Student: The target is a terminase from Bacilli, possibly just one domain: MPKETRNVRKQRLKNDLTAQLKRDGKLQSYWNDLVNDYLTFWEIKEKLKIDIERNGAMVIIKNGSQVFRKRNDAVVEMPKISKRMTDILEVLDIKSTIPDGDDEDDDY

The starting minibinder is: MRLLHFNVYNFDDDDEDLTNALVILIFENDDGSDDTFFLFLFRGDDILALVMRDGSDDVQEIPLSRREQRRIRRRLLRRARRLAR

Structure prediction before any mutation:
Amino acid sequence: MPKETRNVRKQRLKNDLTAQLKRDGKLQSYWNDLVNDYLTFWEIKEKLKIDIERNGAMVIIKNGSQVFRKRNDAVVEMPKISKRMTDILEVLDIKSTIPDGDDEDDDY
Amino acid sequence: MRLLHFNVYNFDDDDEDLTNALVILIFENDDGSDDTFFLFLFRGDDILALVMRDGSDDVQEIPLSRREQRRIRRRLLRRARRLAR
Repeated sequence: MPKETRNVRKQRLKNDLTAQLKRDGKLQSYWNDLVNDYLTFWEIKEKLKIDIERNGAMVIIKNGSQVFRKRNDAVVEMPKISKRMTDILEVLDIKSTIPDGDDEDDDY
Repeated sequence: MRLLHFNVYNFDDDDEDLTNALVILIFENDDGSDDTFFLFLFRGDDILALVMRDGSDDVQEIPLSRREQRRIRRRLLRRARRLAR
């Protein structure tokens, strides 16, 4: 069981984003519209994560010599939502969490 | 390609080995085309690797040998642990 409800986490995130906008002098209403969009995507992503946790990301079905892999459709929606959220953060001028210079970026 | 985002979602509290997890990488392409999404779905020792483009519903599987799966798991786990610090 989570210690915080989703609504509490959402409000904290909203407060953090709004405080950043205020520090940056971004006070016009369209900045708040972007924050609201971000929070909407955030909530959709939380629901997708719950779907994946409940139903699994992948089921492997082996029937004799055949292997059938079935993904949860929520999985492919996750990167789409993440990209939209990242785009909004970039417009809000909030720094990425990925460090520059990926020192351990070998083959994959 | 340049890595824009790396996201790890671990669905078990047993977080050491990515045994029930989803890892998402988002890359910017050098030619300015739509971003490339890599998804790695983990269940036990099995990995399903998928690729798709931003704005497209086309999802393709990347076939991986067992050796490639082990190498990818190690690399992704190492990076996930660095981000958790």

How does it sit?

Tutor: Its four-stranded sheet lies against the target's helices. Binder Leu22, Ile24, Phe37 and Leu39 cover a greasy patch formed by target Val75, Met78 and Pro79, while the binder's helix reaches the acidic tail. Every structure and outcome here is computed, not measured.

Student: Taking that as the template, what about isoleucine in place of Leu3, which touches target Ile98, and aspartate in place of Phe42, which grazes target Met58?

Tutor: The candidate is far inferior by the score and has no reliable pose. Aspartate, a poor strand former, may unsettle the sheet, but either mutation could be responsible.

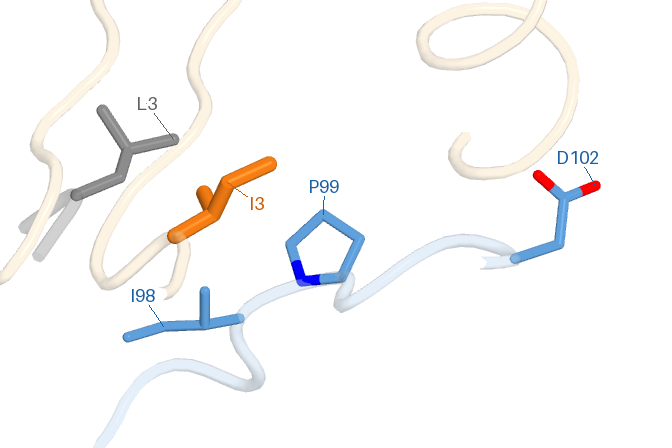
Isoleucine in place of Leu3 near target Ile98, Pro99 and Asp102, with old side chains gray, new ones orange and target residues blue. Here and below, any dashes link polar atoms that lie close in one sampled model; the discussion ignores those that don't recur across predictions.

Student: Next come glutamate in place of Leu22, which rests on target Val75 and Met78, and leucine in place of both Phe27, without steady contact, and Ile47, which brushes target Arg69.

Tutor: By the score, this is far inferior, and its placement is uncertain. Burying a charge against that greasy patch is probably costly.

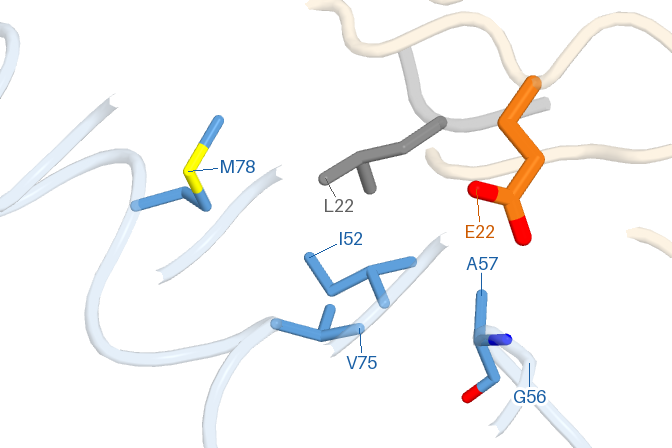
Glutamate in place of Leu22, overlaid on the template's pose near target Val75 and Met78.

Student: And glutamate in place of Asp54, with methionine in place of Arg82? The originals form salt bridges with target Arg84 and Glu104, respectively.

Tutor: That is inferior by the score. The binder shifts, Glu54 pairs with target Lys83 instead, and Met82 only skims target Pro99. Losing a charge pair with the tail may contribute.

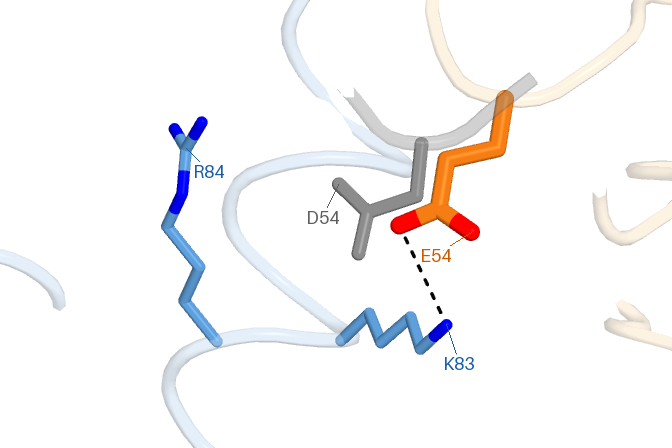
Glutamate in place of Asp54, beside target Lys83 and Arg84.

Student: Suppose we put threonine in place of Leu22 on the greasy patch, leucine in place of Ile72, which lacks steady contact, and methionine in place of Arg75, which hydrogen-bonds to target Asp107's backbone.

Tutor: The result is far inferior by the score, with no trustworthy arrangement. Threonine offers less nonpolar surface and methionine cannot donate that bond, so both are suspects.

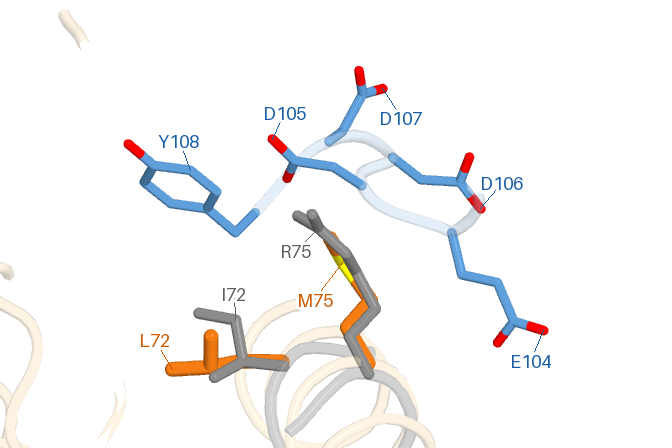
Methionine in place of Arg75 and leucine in place of Ile72, overlaid on the template's pose near target Asp107 and Tyr108.

Student: How about leucine in place of Asn7, barely reaching target Ser82, and tyrosine in place of Arg43, lying against target Met58?

Tutor: The score is about level, so the template stays. Both replacements keep those contacts, suggesting little selectivity here in this pose.

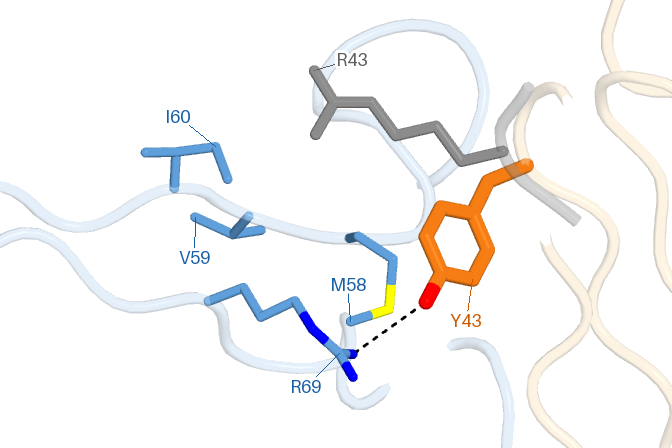
Tyrosine in place of Arg43, near target Met58 and Ile60.

Student: Binder Phe11 covers target Lys49, Ile52 and Glu53. What of alanine in place of Phe11, with isoleucine in place of Leu22 on the patch?

Tutor: This pair is far inferior by the score. Ala11 scarcely reaches Glu53, and the binder slides, taking Ile22 to target Lys49 and Ile52. A methyl group probably cannot replace the ring's broad surface.

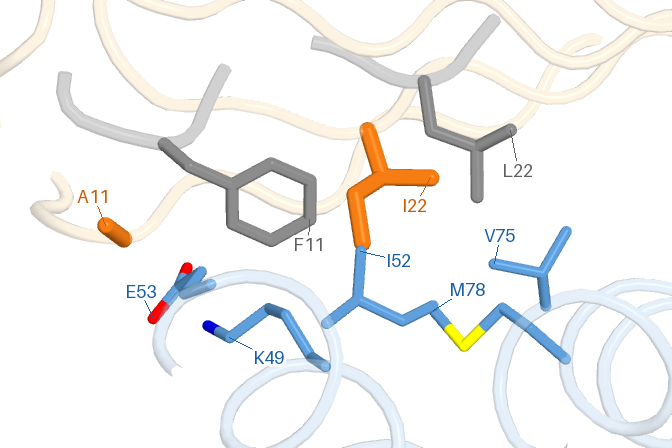
Alanine in place of Phe11 and isoleucine in place of Leu22, near target Lys49, Ile52 and Met78.

Student: Then there is tyrosine in place of both Phe37, which contacts target Pro79, Lys80 and Lys83, and Leu48, which contacts target Met58.

Tutor: It comes out inferior by the score. In a shifted pose, Tyr37 loses Lys80 and Tyr48 finds no steady partner. The larger side chains may fit less well.

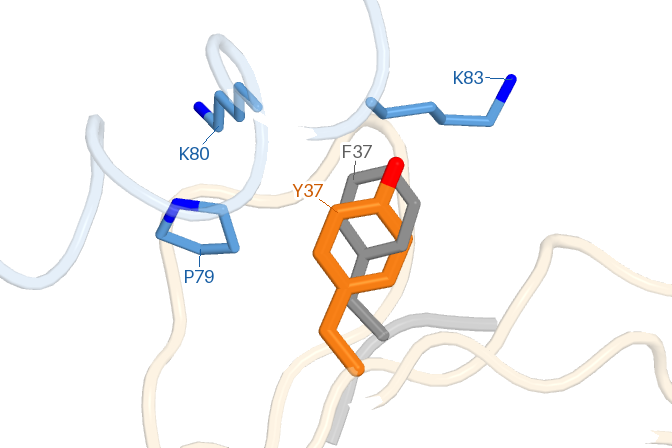
Tyrosine in place of Phe37, with target Pro79, Lys80 and Lys83.

Student: What about lysine in place of Arg2, phenylalanine in place of Leu41 and leucine in place of Phe42? Arg2 pairs with target Asp100, Leu41 nestles among target Ala57, Met58, Arg71 and Val75, and Phe42 grazes Met58.

Tutor: Together they are inferior by the score. Lys2 and Leu42 hold no steady contact, and Phe41 meets target Ile52, Ala57 and Val75 as the binder moves. The lost salt bridge or the ring's bulk could explain it.

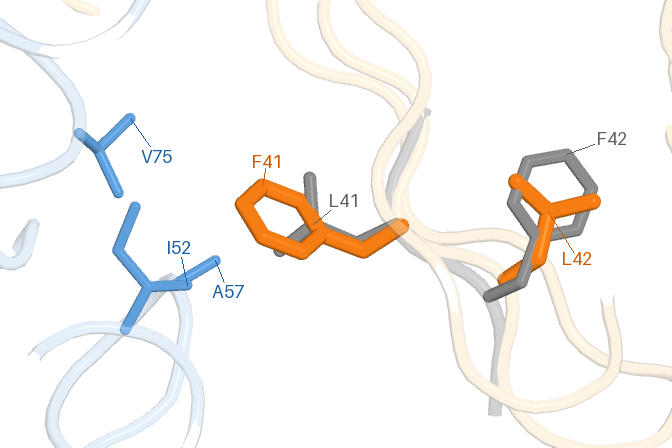
Phenylalanine in place of Leu41 and leucine in place of Phe42 near target Ile52, Ala57 and Val75, with the old binder overlaid on the new pose.

Student: And valine in place of Ile24, over target Met78 and Pro79, with leucine in place of Phe37, over target Pro79, Lys80 and Lys83?

Tutor: By the score, the candidate is inferior. Each smaller residue keeps only Pro79, so the patch is probably less well covered.

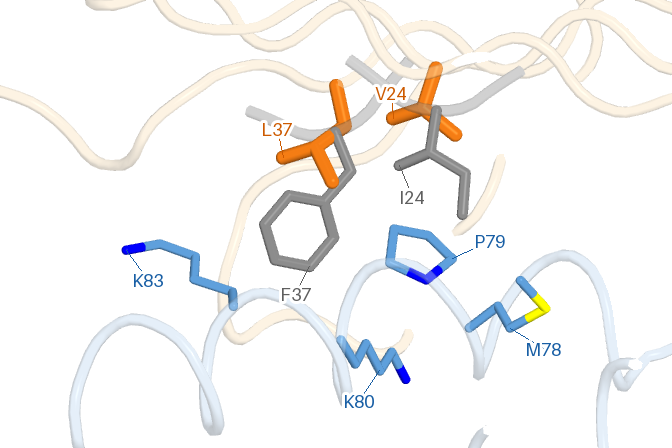
Valine in place of Ile24 and leucine in place of Phe37, near target Met78, Pro79 and Lys83.

Student: Now take methionine in place of Leu41, in its niche by target Ala57 and Val75, and glutamate in place of binder Arg71, which has no steady partner.

Tutor: That proves far inferior by the score, and no dependable pose emerges. The acidic tail may repel glutamate, or flexible methionine may fill the niche poorly.

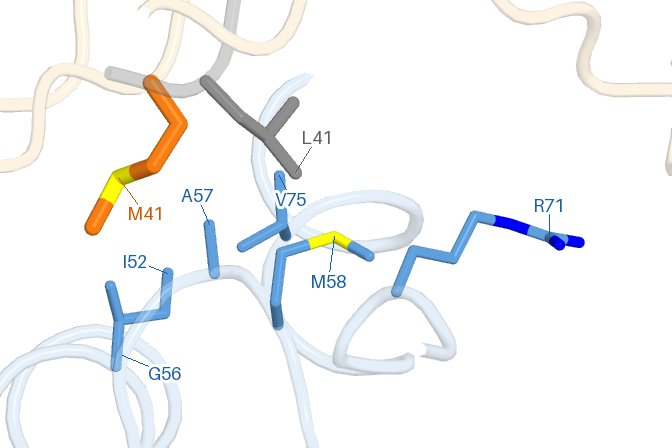
Methionine in place of Leu41, near target Ala57, Met58 and Val75.

Student: What happens with arginine in place of Ala49, which lacks steady contact, and isoleucine in place of Arg79, which skims target Ile98 and Asp102?

Tutor: This is superior by the score and becomes the template. Arg49 lies against target Tyr108 and hydrogen-bonds to its backbone, plausibly anchoring the tail, while Ile79 only brushes target Pro99 and Tyr108. The pose shifts, and binder Asn7 and Tyr9 now bond to target Ser82.

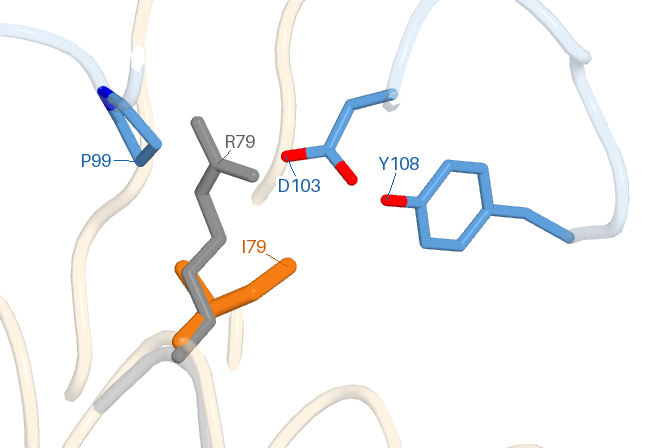
Isoleucine in place of Arg79 near target Pro99, Asp103 and Tyr108, with the old binder overlaid on the new pose.

Student: Next are arginine in place of Asn10, valine in place of Ile26 and glutamine in place of Leu48. Asn10's backbone bonds to target Lys49, Ile26 touches target Lys83, and Leu48 grazes target Ala57.

Tutor: The trio is superior by the score, and all three carry forward. Arg10 and Gln48 keep the old contacts, Val26 loses its own, and binder His5 gains a bond to target Glu90. These contacts don't clearly explain the gain.

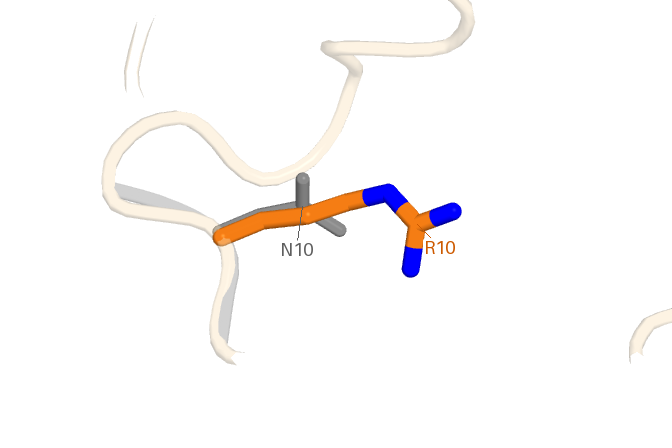
Arginine in place of Asn10, with no target residue close enough to draw.

Student: Binder Asn7 now hydrogen-bonds to target Ser82, Thr86 and Lys95, while Val26 has no steady partner. What about leucine in place of Asn7 and isoleucine in place of Val26?

Tutor: They roughly tie by the score and are not kept. Leu7 rests on Thr86 and Ile26 regains target Lys83, so packing may offset the lost bonds.

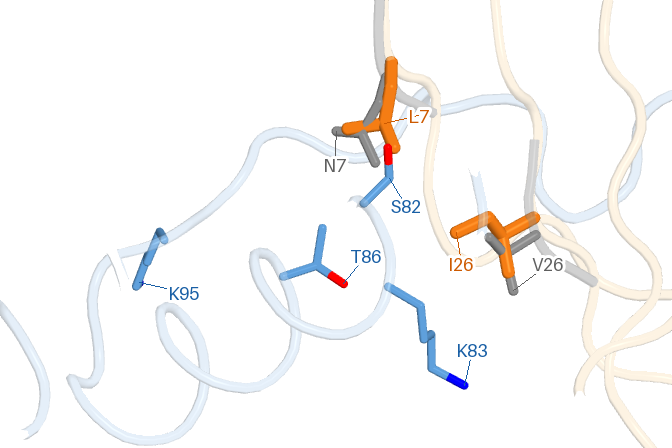
Leucine in place of Asn7 and isoleucine in place of Val26, near target Ser82, Lys83 and Thr86.

Student: And leucine in place of that same Asn7, with isoleucine in place of Leu4, which skims target Thr97 and Ile98?

Tutor: Here the candidate is inferior by the score. Leu7 hardly reaches target Ser82 and Thr86, and Ile4 only grazes Ile98. Perhaps nothing compensates for the lost bonds this time.

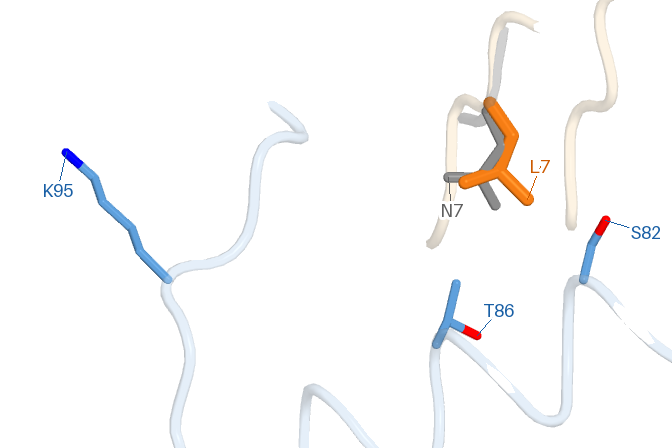
Leucine in place of Asn7, with target Ser82, Thr86 and Lys95.

Student: Consider methionine in place of Phe37, now on target Pro79 and Lys83, and leucine in place of Arg78, which lacks steady contact.

Tutor: The score is essentially unchanged, and so is the template. Met37 keeps Pro79 and Leu78 stays free, so a ring at position 37 seems dispensable here.

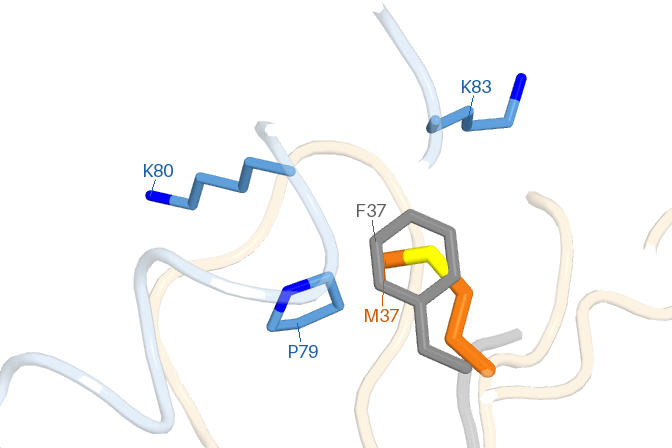
Methionine in place of Phe37, near target Pro79, Lys80 and Lys83.

Student: What of methionine in place of Gln48, which grazes target Ala57, and leucine in place of binder Arg71, now bonded to target Asp107's backbone?

Tutor: By the score, that is far inferior. Met48 settles against Ala57, but Leu71 has no steady partner, and bonds to target Glu90 and Lys95 vanish. Losing a hold on the tail is a likely cause.

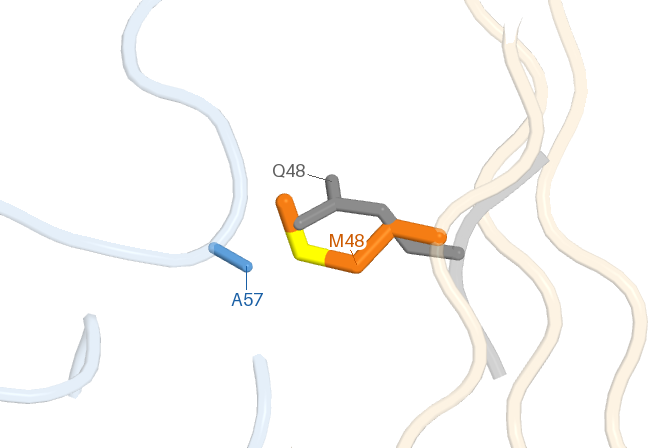
Methionine in place of Gln48, beside target Ala57.

Student: And arginine in place of Ile79, with alanine in place of Leu83? The present residues barely reach target Tyr108 and Ile98, respectively.

Tutor: This candidate is superior by the score and takes over as the template. Ala83 makes no steady contact, while the restored Arg79 forms a salt bridge with target Asp102. Positive charge probably suits this acidic stretch.

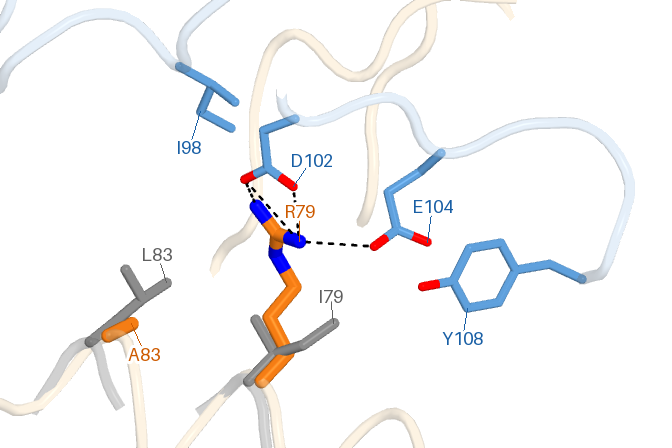
Arginine in place of Ile79 and alanine in place of Leu83, near target Ile98, Asp102 and Tyr108.

Student: How about histidine in place of Tyr9 and tyrosine in place of Arg43? Tyr9 touches target Lys45 and Met78 and bonds to Ser82, while Arg43 bonds to target Glu53's backbone.

Tutor: The pair is inferior by the score. His9 keeps those contacts and adds target Lys49, but Tyr43 has no steady partner. Arg43 may matter more in this pose, though the histidine could share the blame.

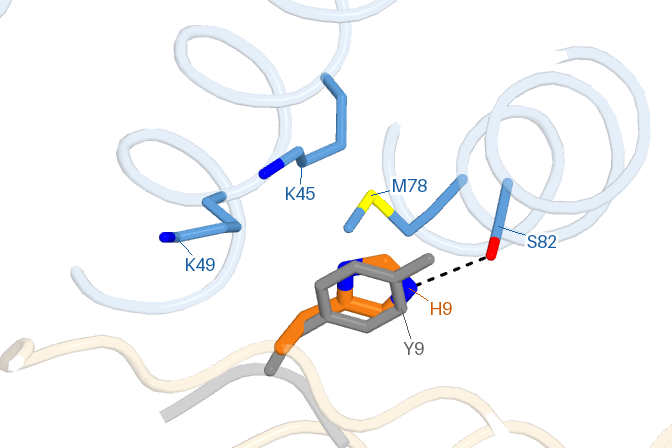
Histidine in place of Tyr9, among target Lys45, Lys49, Met78 and Ser82.

Student: Which design is best overall?

Tutor: The one that adds Arg10, Val26, Gln48, Arg49 and Ala83 to the start: MRLLHFNVYRFDDDDEDLTNALVILVFENDDGSDDTFFLFLFRGDDIQRLVMRDGSDDVQEIPLSRREQRRIRRRLLRRARRAAR

It is far superior to the starting design by the score, with a confidently predicted interface.

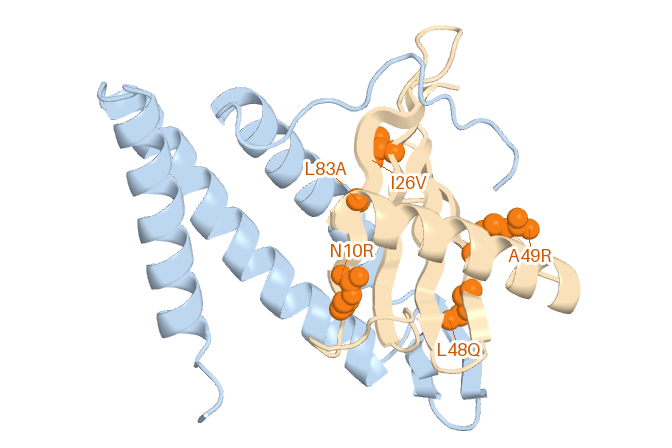
The whole final complex, with the target pale blue, the binder pale orange and side chains that differ from the start as orange spheres.

Student: So what does this target want?

Tutor: Mutations always came in groups, so individual roles are inferred. The predictions favor nonpolar binder residues at 22, 24, 37 and 39 over target Met78 and Pro79, with phenylalanine at 11 and leucine at 41 near target Ile52. Tyr9 and Asn7 bond to target Ser82, and Arg43 to target Glu53's backbone. For the acidic tail, they favor binder arginines at 2, 49, 71, 75 and 79, with Phe27, Phe38 and Phe40 against target Tyr108. They argue against polar residues at 22, shrinking 11 or 24, and removing the binder's positive charge at 71 or 75.